The target is a Mur ligase domain-containing protein from Streptomyces, possibly a single domain of it: MAETAVPKITPSVLTGGPVDLSRVHFVGLGGMGMLPVARVCAERGFTVSGSDTQTSEGLEVLAGLGVTVHVGHGAAQVPPNTSAVVFTYAVGEDNPEICEARRRGVAVVHRSAVLDVLKCSPPIDTLMSALV

The starting binder is a 123-residue nanobody: QVQLQESGGGLVQAGGSLRLSCAASGRGSDFLLMGWFRQAPGKEREFVTAITRYLGRTNYADSVKGRFTISRDNAKNTAYLQMNSLKPEDTAVYYCAGSRTYNPGDLDIFSYWGQGTQVTVSS

The predicted pose of the binder on its target:
Amino acid sequence: MAETAVPKITPSVLTGGPVDLSRVHFVGLGGMGMLPVARVCAERGFTVSGSDTQTSEGLEVLAGLGVTVHVGHGAAQVPPNTSAVVFTYAVGEDNPEICEARRRGVAVVHRSAVLDVLKCSPPIDTLMSALV
Amino acid sequence: QVQLQESGGGLVQAGGSLRLSCAASGRGSDFLLMGWFRQAPGKEREFVTAITRYLGRTNYADSVKGRFTISRDNAKNTAYLQMNSLKPEDTAVYYCAGSRTYNPGDLDIFSYWGQGTQVTVSS
Repeated sequence: MAETAVPKITPSVLTGGPVDLSRVHFVGLGGMGMLPVARVCAERGFTVSGSDTQTSEGLEVLAGLGVTVHVGHGAAQVPPNTSAVVFTYAVGEDNPEICEARRRGVAVVHRSAVLDVLKCSPPIDTLMSALV
Repeated sequence: QVQLQESGGGLVQAGGSLRLSCAASGRGSDFLLMGWFRQAPGKEREFVTAITRYLGRTNYADSVKGRFTISRDNAKNTAYLQMNSLKPEDTAVYYCAGSRTYNPGDLDIFSYWGQGTQVTVSS
């Protein structure tokens, strides 16, 4: 990808813009504000993955819903077909998963933009029927 | 730095029981998933069972359901395999395994392994 003056943190998109959440990866998945968002994504049939530095019951619950869960951060933990990588400001700009998403040209979005898309998107059952 | 140490293997008569233990130690040994695999001579290593850290959810290979029970003691960072009604075909080296990744339906996620303990079931 041609290098442009892209910010190290993609600004949050607070509209229902063209963010593809069908294969979403969460950085800091076990965080209090991330667990519910990831859960909604999984329940809507998106392919969800994520990482956190520690194990927790919340991560185990998400794994039971089909979420791929990693303990520890690493570029290899971002699946090759990921459509978006989600962060909160608790995650540092140097995070290897954020860096990997930027190297691939994958959208890096704040958690709030994910919520906006989820509120504005058609029901997930309809979307999943169209994609399958 | 992470170590998995199996114990409890040995020779037992068919119909008998054994209990295997696997003590995990070292930085990063608080595995989300712990499990057991086994490898008989001339065969590929096969999945036996696994258990999750918090909710204690288990999965068993069909060949051991109803006979083997996995448990874990998080305070001791130890997993156990209770093997009952043992058969000669259970003879194998049993390996303890751990994962910091959990992907439902994917058993290739285990990255941490013990040295194995021999279980021999005589007829």

The site spans a target helix bearing Glu57, Glu60 and Ala63, the loop before it, and a strand from Thr68 to Val71. The binder's CDR2 loop meets the helix, with Thr52, Tyr54 and Leu55 gathered around target Glu60. Its CDR3 loop runs along the strand, where Arg100 and Tyr102 pair backbone to backbone with target Val71 and Val69. Numbering is sequential along each chain and follows no antibody scheme. All structures here are models, and the binding outcomes are computed from them rather than measured.

Each trial modifies the parent sequence, the best design so far. Under the first, Y54L+L55S+R57Y, predicted affinity goes down sharply. In the parent, binder Tyr54 hydrogen-bonds to target Thr55 and, with Leu55, covers target Glu57 and Glu60, while binder Arg57 only grazes the helix. The variant cannot be placed reliably. Loss of that cover is a plausible cause, but the three effects cannot be separated.

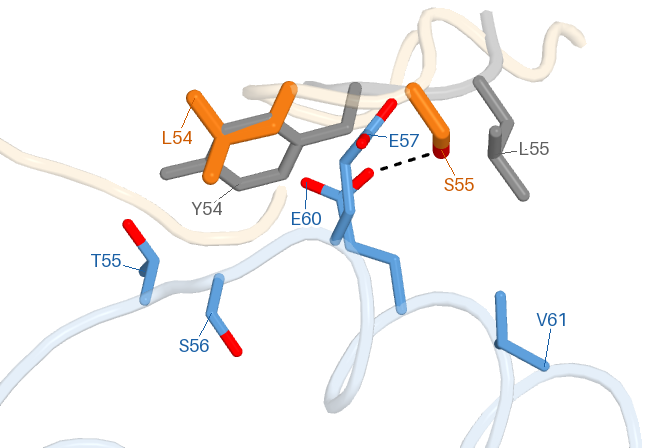
Y54L+L55S, with old side chains gray, new ones orange, and target Thr55, Ser56, Glu57, Glu60 and Val61 blue. These views use one predicted model apiece and draw its polar contacts as dashes; a bond that most other predictions lack is treated as absent in the text.

The second trial, Y54N, is predicted to be a roughly neutral change. Asparagine gives up the tyrosine's packing against target Thr55 but still hydrogen-bonds to it, adds a bond to the backbone of target Ser56, and stays against the helix. Here a small amide seems able to stand in for the ring. The parent keeps tyrosine.

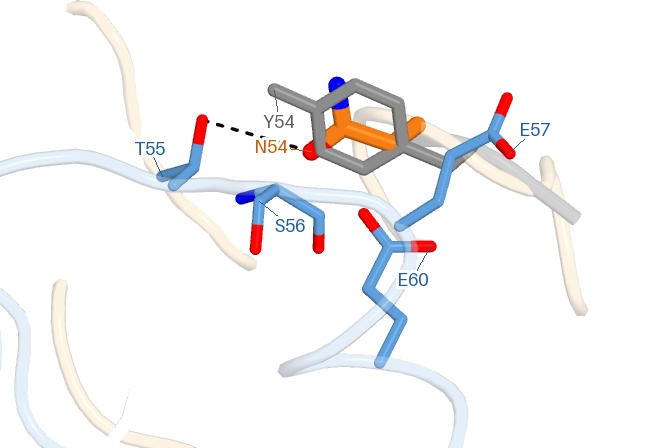
Y54N beside target Thr55, Ser56, Glu57 and Glu60.

Y54G renders the modelled binder far less sticky, and no dependable complex emerges. Glycine offers neither the ring's surface nor the amide's hydrogen bonds, and it may also loosen the loop.

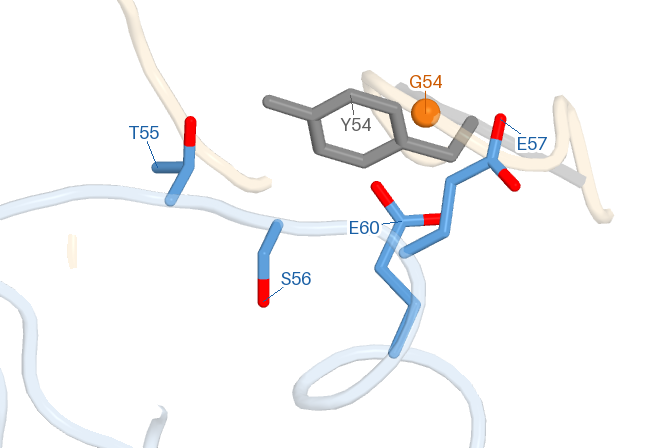
Y54G beside target Thr55, Ser56, Glu57 and Glu60.

Predicted binding by the D30E variant resembles that of the parent sequence. Either acid at this CDR1 position only brushes target Thr55. Binder Pro104 gains contact with target Ala63 to no evident benefit, and the substitution is dropped.

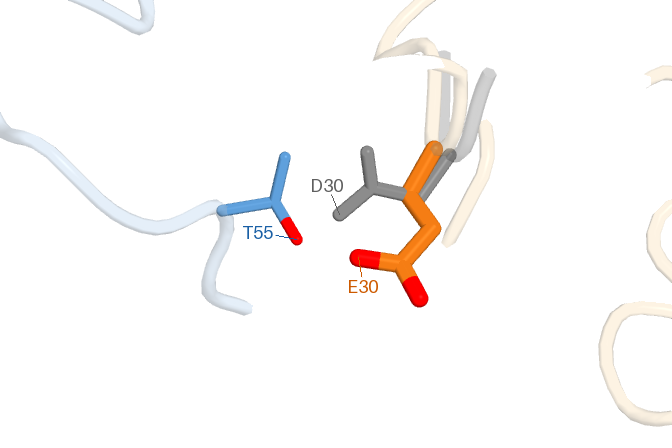
D30E near target Thr55.

Under R53K+L55H+R100S, computed affinity holds steady. Binder Lys53 hydrogen-bonds to target Thr55, which arginine hardly reached, and His55 adds bonds to target Glu57 and Glu60. Binder Ser100 keeps the backbone pairing with target Val71 but loses arginine's additional bond there. New polar contacts may only repay the cost of displacing water, and the parent stands.

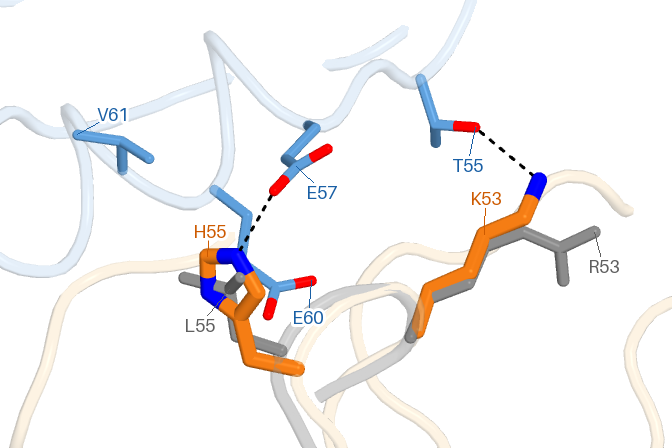
R53K+L55H with target Thr55, Glu57, Glu60 and Val61.

The sixth trial, Y102V, is predicted to give a better binder. Like tyrosine, valine rests against target Ala63 and pairs with the backbone of target Val69, but it also packs against Val69. Binder Leu55 meanwhile reaches target Val61. A compact, β-branched side chain favors strand geometry and probably fits this nonpolar patch better. Y102V enters the parent sequence.

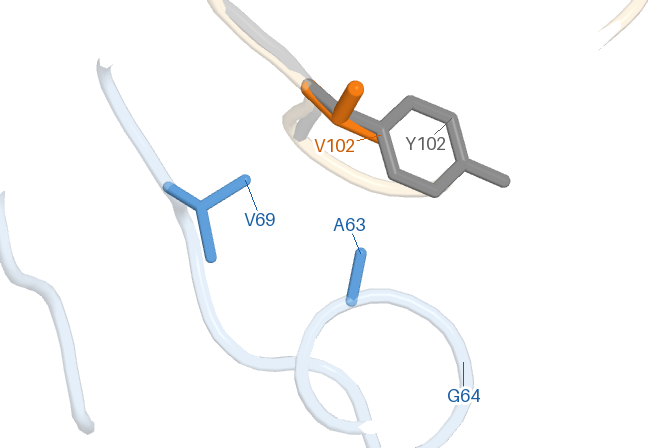
Y102V with target Ala63, Gly64 and Val69.

D30S makes the binder less sticky in the prediction and is not kept. Serine, like aspartate, scarcely meets target Thr55, so the contacts do not explain the loss.

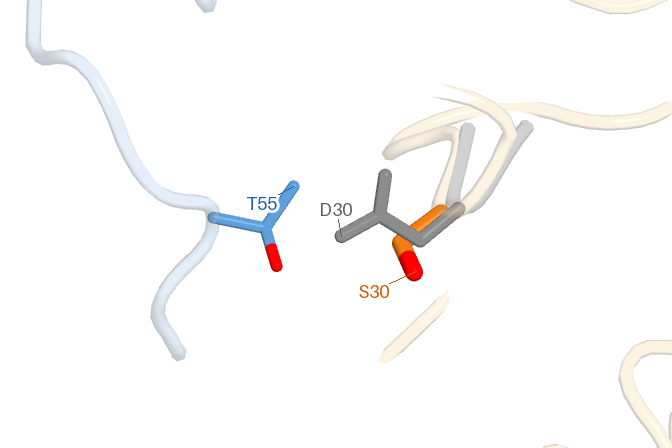
D30S near target Thr55.

Modelled binding by the T52S+R100N variant surpasses that of the parent sequence. Binder Ser52 preserves threonine's hydrogen bond and packing with target Glu60. Binder Asn100 stays paired with and packed against target Val71, though without arginine's extra bond. Smaller side chains evidently suffice, but the contacts reveal neither why they help nor which matters. Both are carried forward.

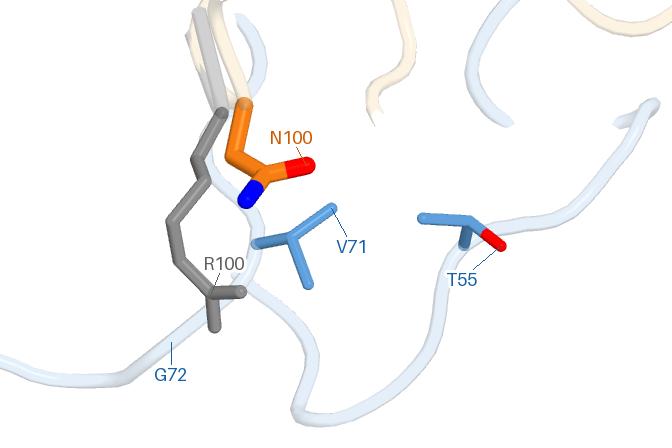
R100N with target Thr55, Val71 and Gly72.

Under L55F+G56R+N103Q, predicted affinity goes up. Binder Phe55 covers target Glu57, Glu60 and Val61 as leucine did, and Arg56 remains as peripheral as glycine. Binder Gln103 lies against target Thr68 without asparagine's hydrogen bond. The new contacts arise at the target's C-terminal tail, where binder Val102 meets target Leu131 and binder Gly105 pairs with the backbone of target Ala130. Closer engagement of the tail may explain the gain, although no single substitution can be credited. All three join the parent.

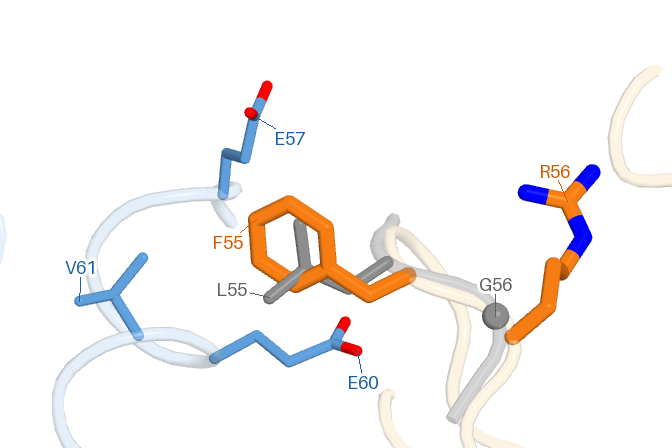
L55F+G56R with target Glu57, Glu60 and Val61.

The tenth trial, S52R+Q103N, is expected to give a much worse binder. Binder Arg52 loses serine's hydrogen bond and close fit to target Glu60, while Asn103 trades packing for a hydrogen bond at target Thr68. Binder Arg57 and Val102 release target Leu131, and binder Asn59 releases target Val132. Despite its complementary charge, arginine may be too long to sit beside the glutamate, though its effect is not isolated.

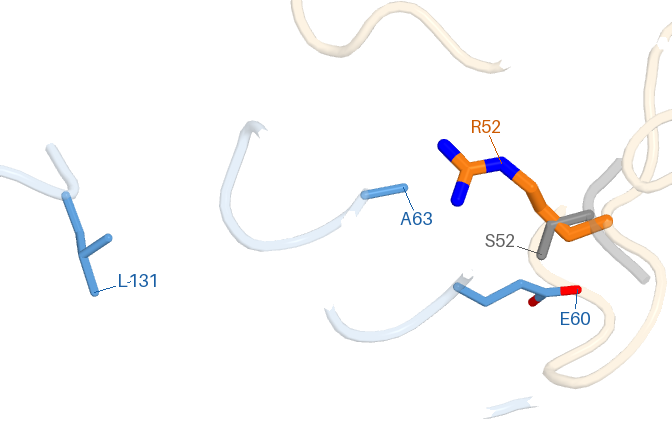
S52R with target Glu60, Ala63 and Leu131.

Y54N+Q103N leaves the modelled binder far less sticky. In the parent, Tyr54 lies across target Thr55, Ser56, Glu57 and Glu60, and Gln103 against target Thr68; the variant has no trustworthy placement to compare. Y54N was neutral earlier, so either its tolerance depends on the surrounding sequence or Q103N contributes to the damage.

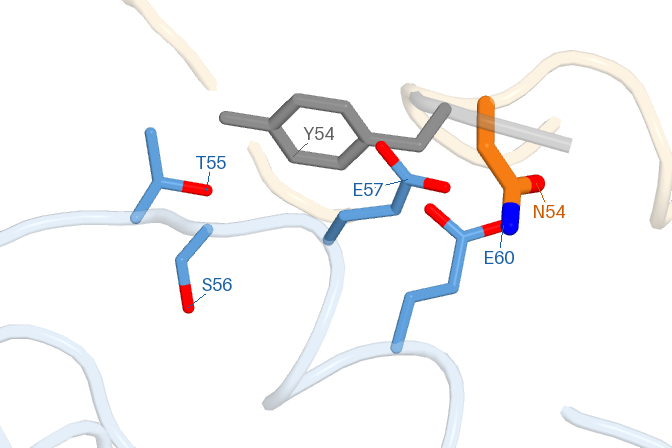
Y54N laid onto the parent's pose, with target Thr55, Ser56, Glu57 and Glu60.

Computed binding by the Y54N+N100R+Q103N variant trails far behind that of the parent sequence. Binder Arg100 once made an extra bond to target Val71, but restoring it does not rescue the other two substitutions. The complex is again too uncertain to interpret.

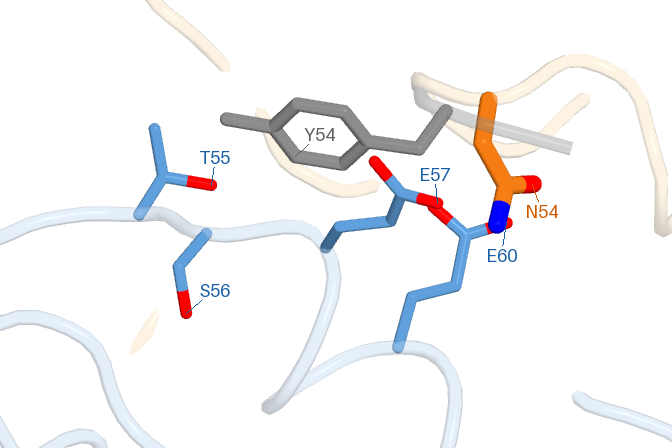
Y54N from the triple variant, laid onto the parent's pose beside target Thr55, Ser56, Glu57 and Glu60.

Under F55I+V102Y, predicted affinity falls steeply. Binder Ile55 no longer reaches target Glu57, and Tyr102 keeps its backbone pairing but loses valine's packing against target Val69 and Leu131. Binder Arg57 and Asn59 also part from the tail. This agrees with the earlier advantage of valine, although isoleucine may share the blame.

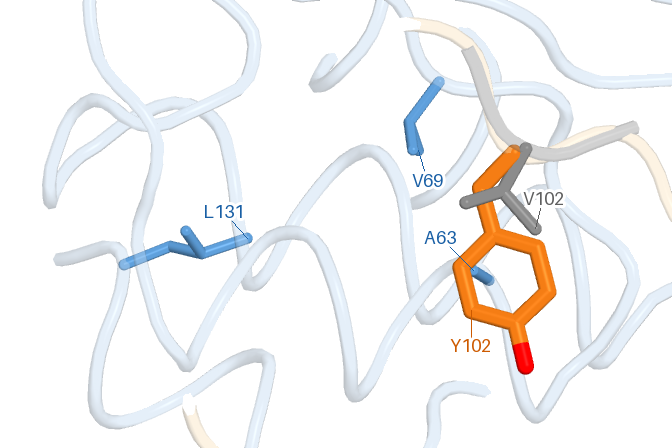
V102Y with target Ala63, Val69 and Leu131.

The fourteenth trial, R56K, is computed to be about neutral. Both side chains are positive, and neither makes more than glancing contact with target Glu60. Binder Arg57 picks up target Met128 without apparent benefit, so the parent is unchanged.

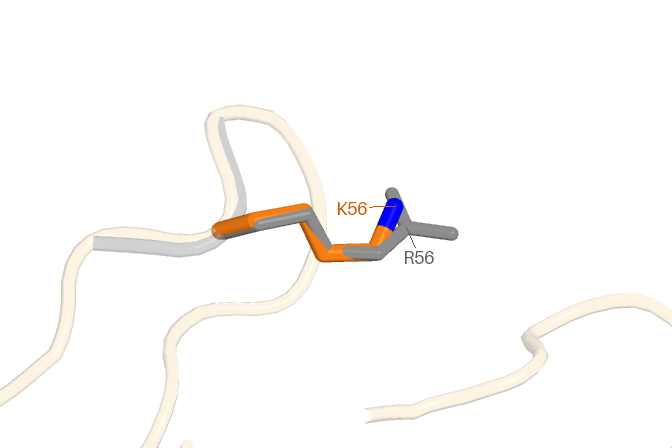
R56K, with no target residue close enough to be drawn.

V102Y+Q103N renders the binder much less sticky in the model. Binder Tyr102 leans on target Glu60 and Ala63, abandoning its packing against target Val69 and Leu131. Binder Asn103 regains a hydrogen bond to target Thr68, but Arg57 and Asn59 lose their packing against the tail, and Pro104 leaves target Val67. The added bond seems poor compensation for so much lost packing.

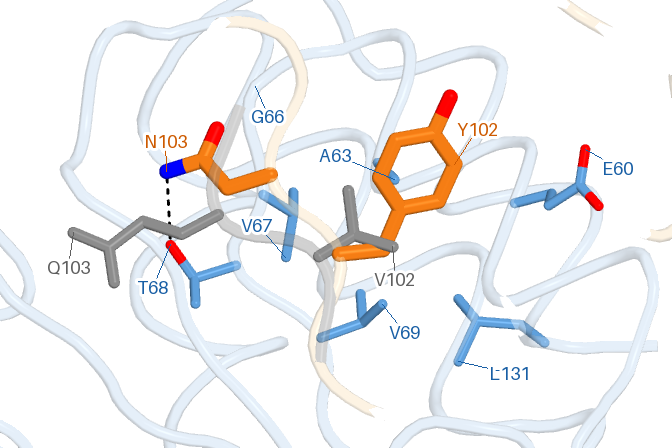
V102Y+Q103N with target Glu60, Ala63, Val67, Thr68, Val69 and Leu131.

Predicted binding by the Y54N+V102Y+Q103N variant falls far short of the parent's. No reliable arrangement is found, so the new contacts are unknown. The replaced residues touch the target's helix, strand and tail, and both binder loops may be disturbed together.

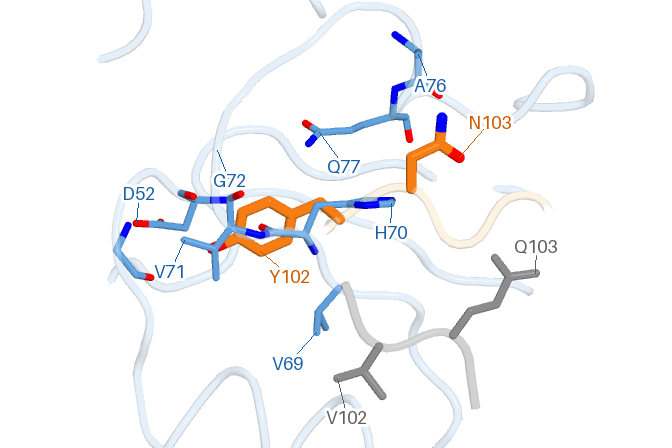
V102Y+Q103N laid onto the parent's pose, with target residues including Val69, His70, Val71 and Gly72.

Under Y54N+N100R, expected affinity drops sharply. The parent's Tyr54 covers the start of the target helix and its Asn100 pairs with target Val71, but the variant cannot be positioned with confidence. Since binder Gln103 is intact, such a loss does not require Q103N. Suspicion falls on Y54N, which has not been tried alone in this parent.

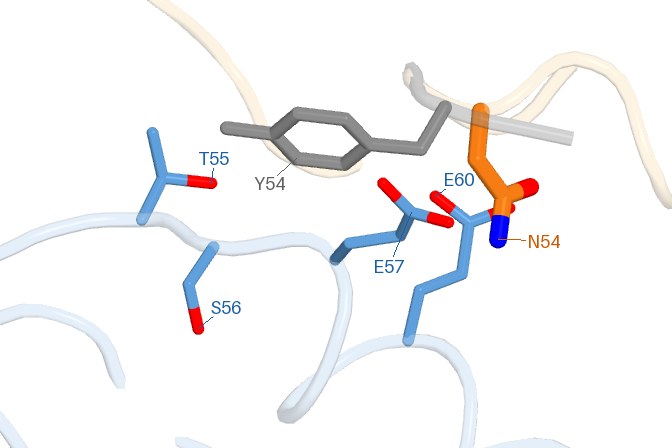
Y54N overlaid on the parent's pose, near target Thr55, Ser56, Glu57 and Glu60.

The eighteenth trial, N100R+P104V, is predicted to make little difference and is not adopted. Binder Arg100 recovers its extra bond to target Val71. Binder Val104 only skims target Ala63, whereas proline fitted against target Ala63, Gly66 and Val67, and binder Gly105 and Leu107 lose contacts with the tail. Gains and losses may offset each other. The tolerance of arginine here further implicates Y54N in the preceding trial.

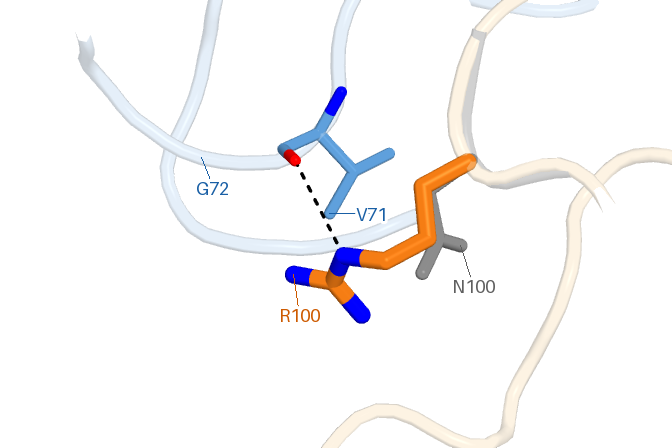
N100R with target Val71 and Gly72.

The best design comes from the ninth trial and carries T52S+L55F+G56R+R100N+Y102V+N103Q. Its interface is modelled with confidence, and it is predicted to bind far better than the starting nanobody.

Its sequence is: QVQLQESGGGLVQAGGSLRLSCAASGRGSDFLLMGWFRQAPGKEREFVTAISRYFRRTNYADSVKGRFTISRDNAKNTAYLQMNSLKPEDTAVYYCAGSNTVQPGDLDIFSYWGQGTQVTVSS

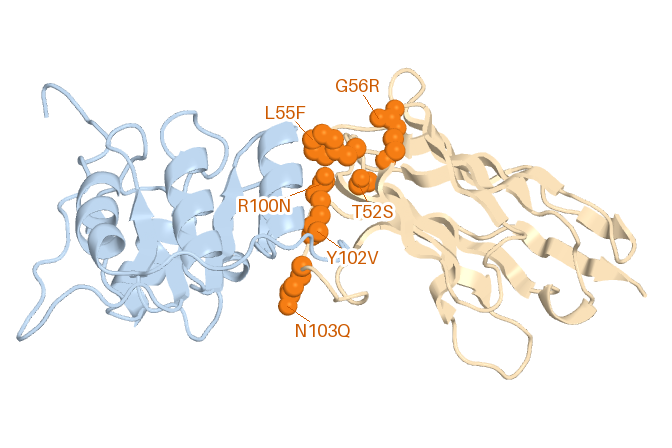
The final complex, with the target pale blue, the binder pale orange, and side chains that differ from the start as orange spheres.

The predictions favor a binder that holds the target's helix, strand and tail together. At the helix, they favor a small hydroxyl side chain at binder position 52 to bond with target Glu60, tyrosine at 54, and a large nonpolar residue such as phenylalanine at 55. Along the strand, they favor backbone pairing from binder positions 100 and 102, with Thr101 against target His70 and Gln103 against target Thr68. Valine at 102 is the one gain shown in isolation, whereas positions 56 and 100 appear more permissive. At the tail, target Leu131 and Val132 meet a largely nonpolar binder surface that includes Leu33, Phe47, Val102, Leu107 and Phe110.

The predictions disfavor glycine at binder position 54, tyrosine at 102 and serine at 30. They also count against arginine at 52, isoleucine at 55, and asparagine at 54 or 103 in the improved design, although that evidence comes only from combined substitutions. Extra hydrogen bonds are not expected to help when they come at the expense of packing against the strand and tail.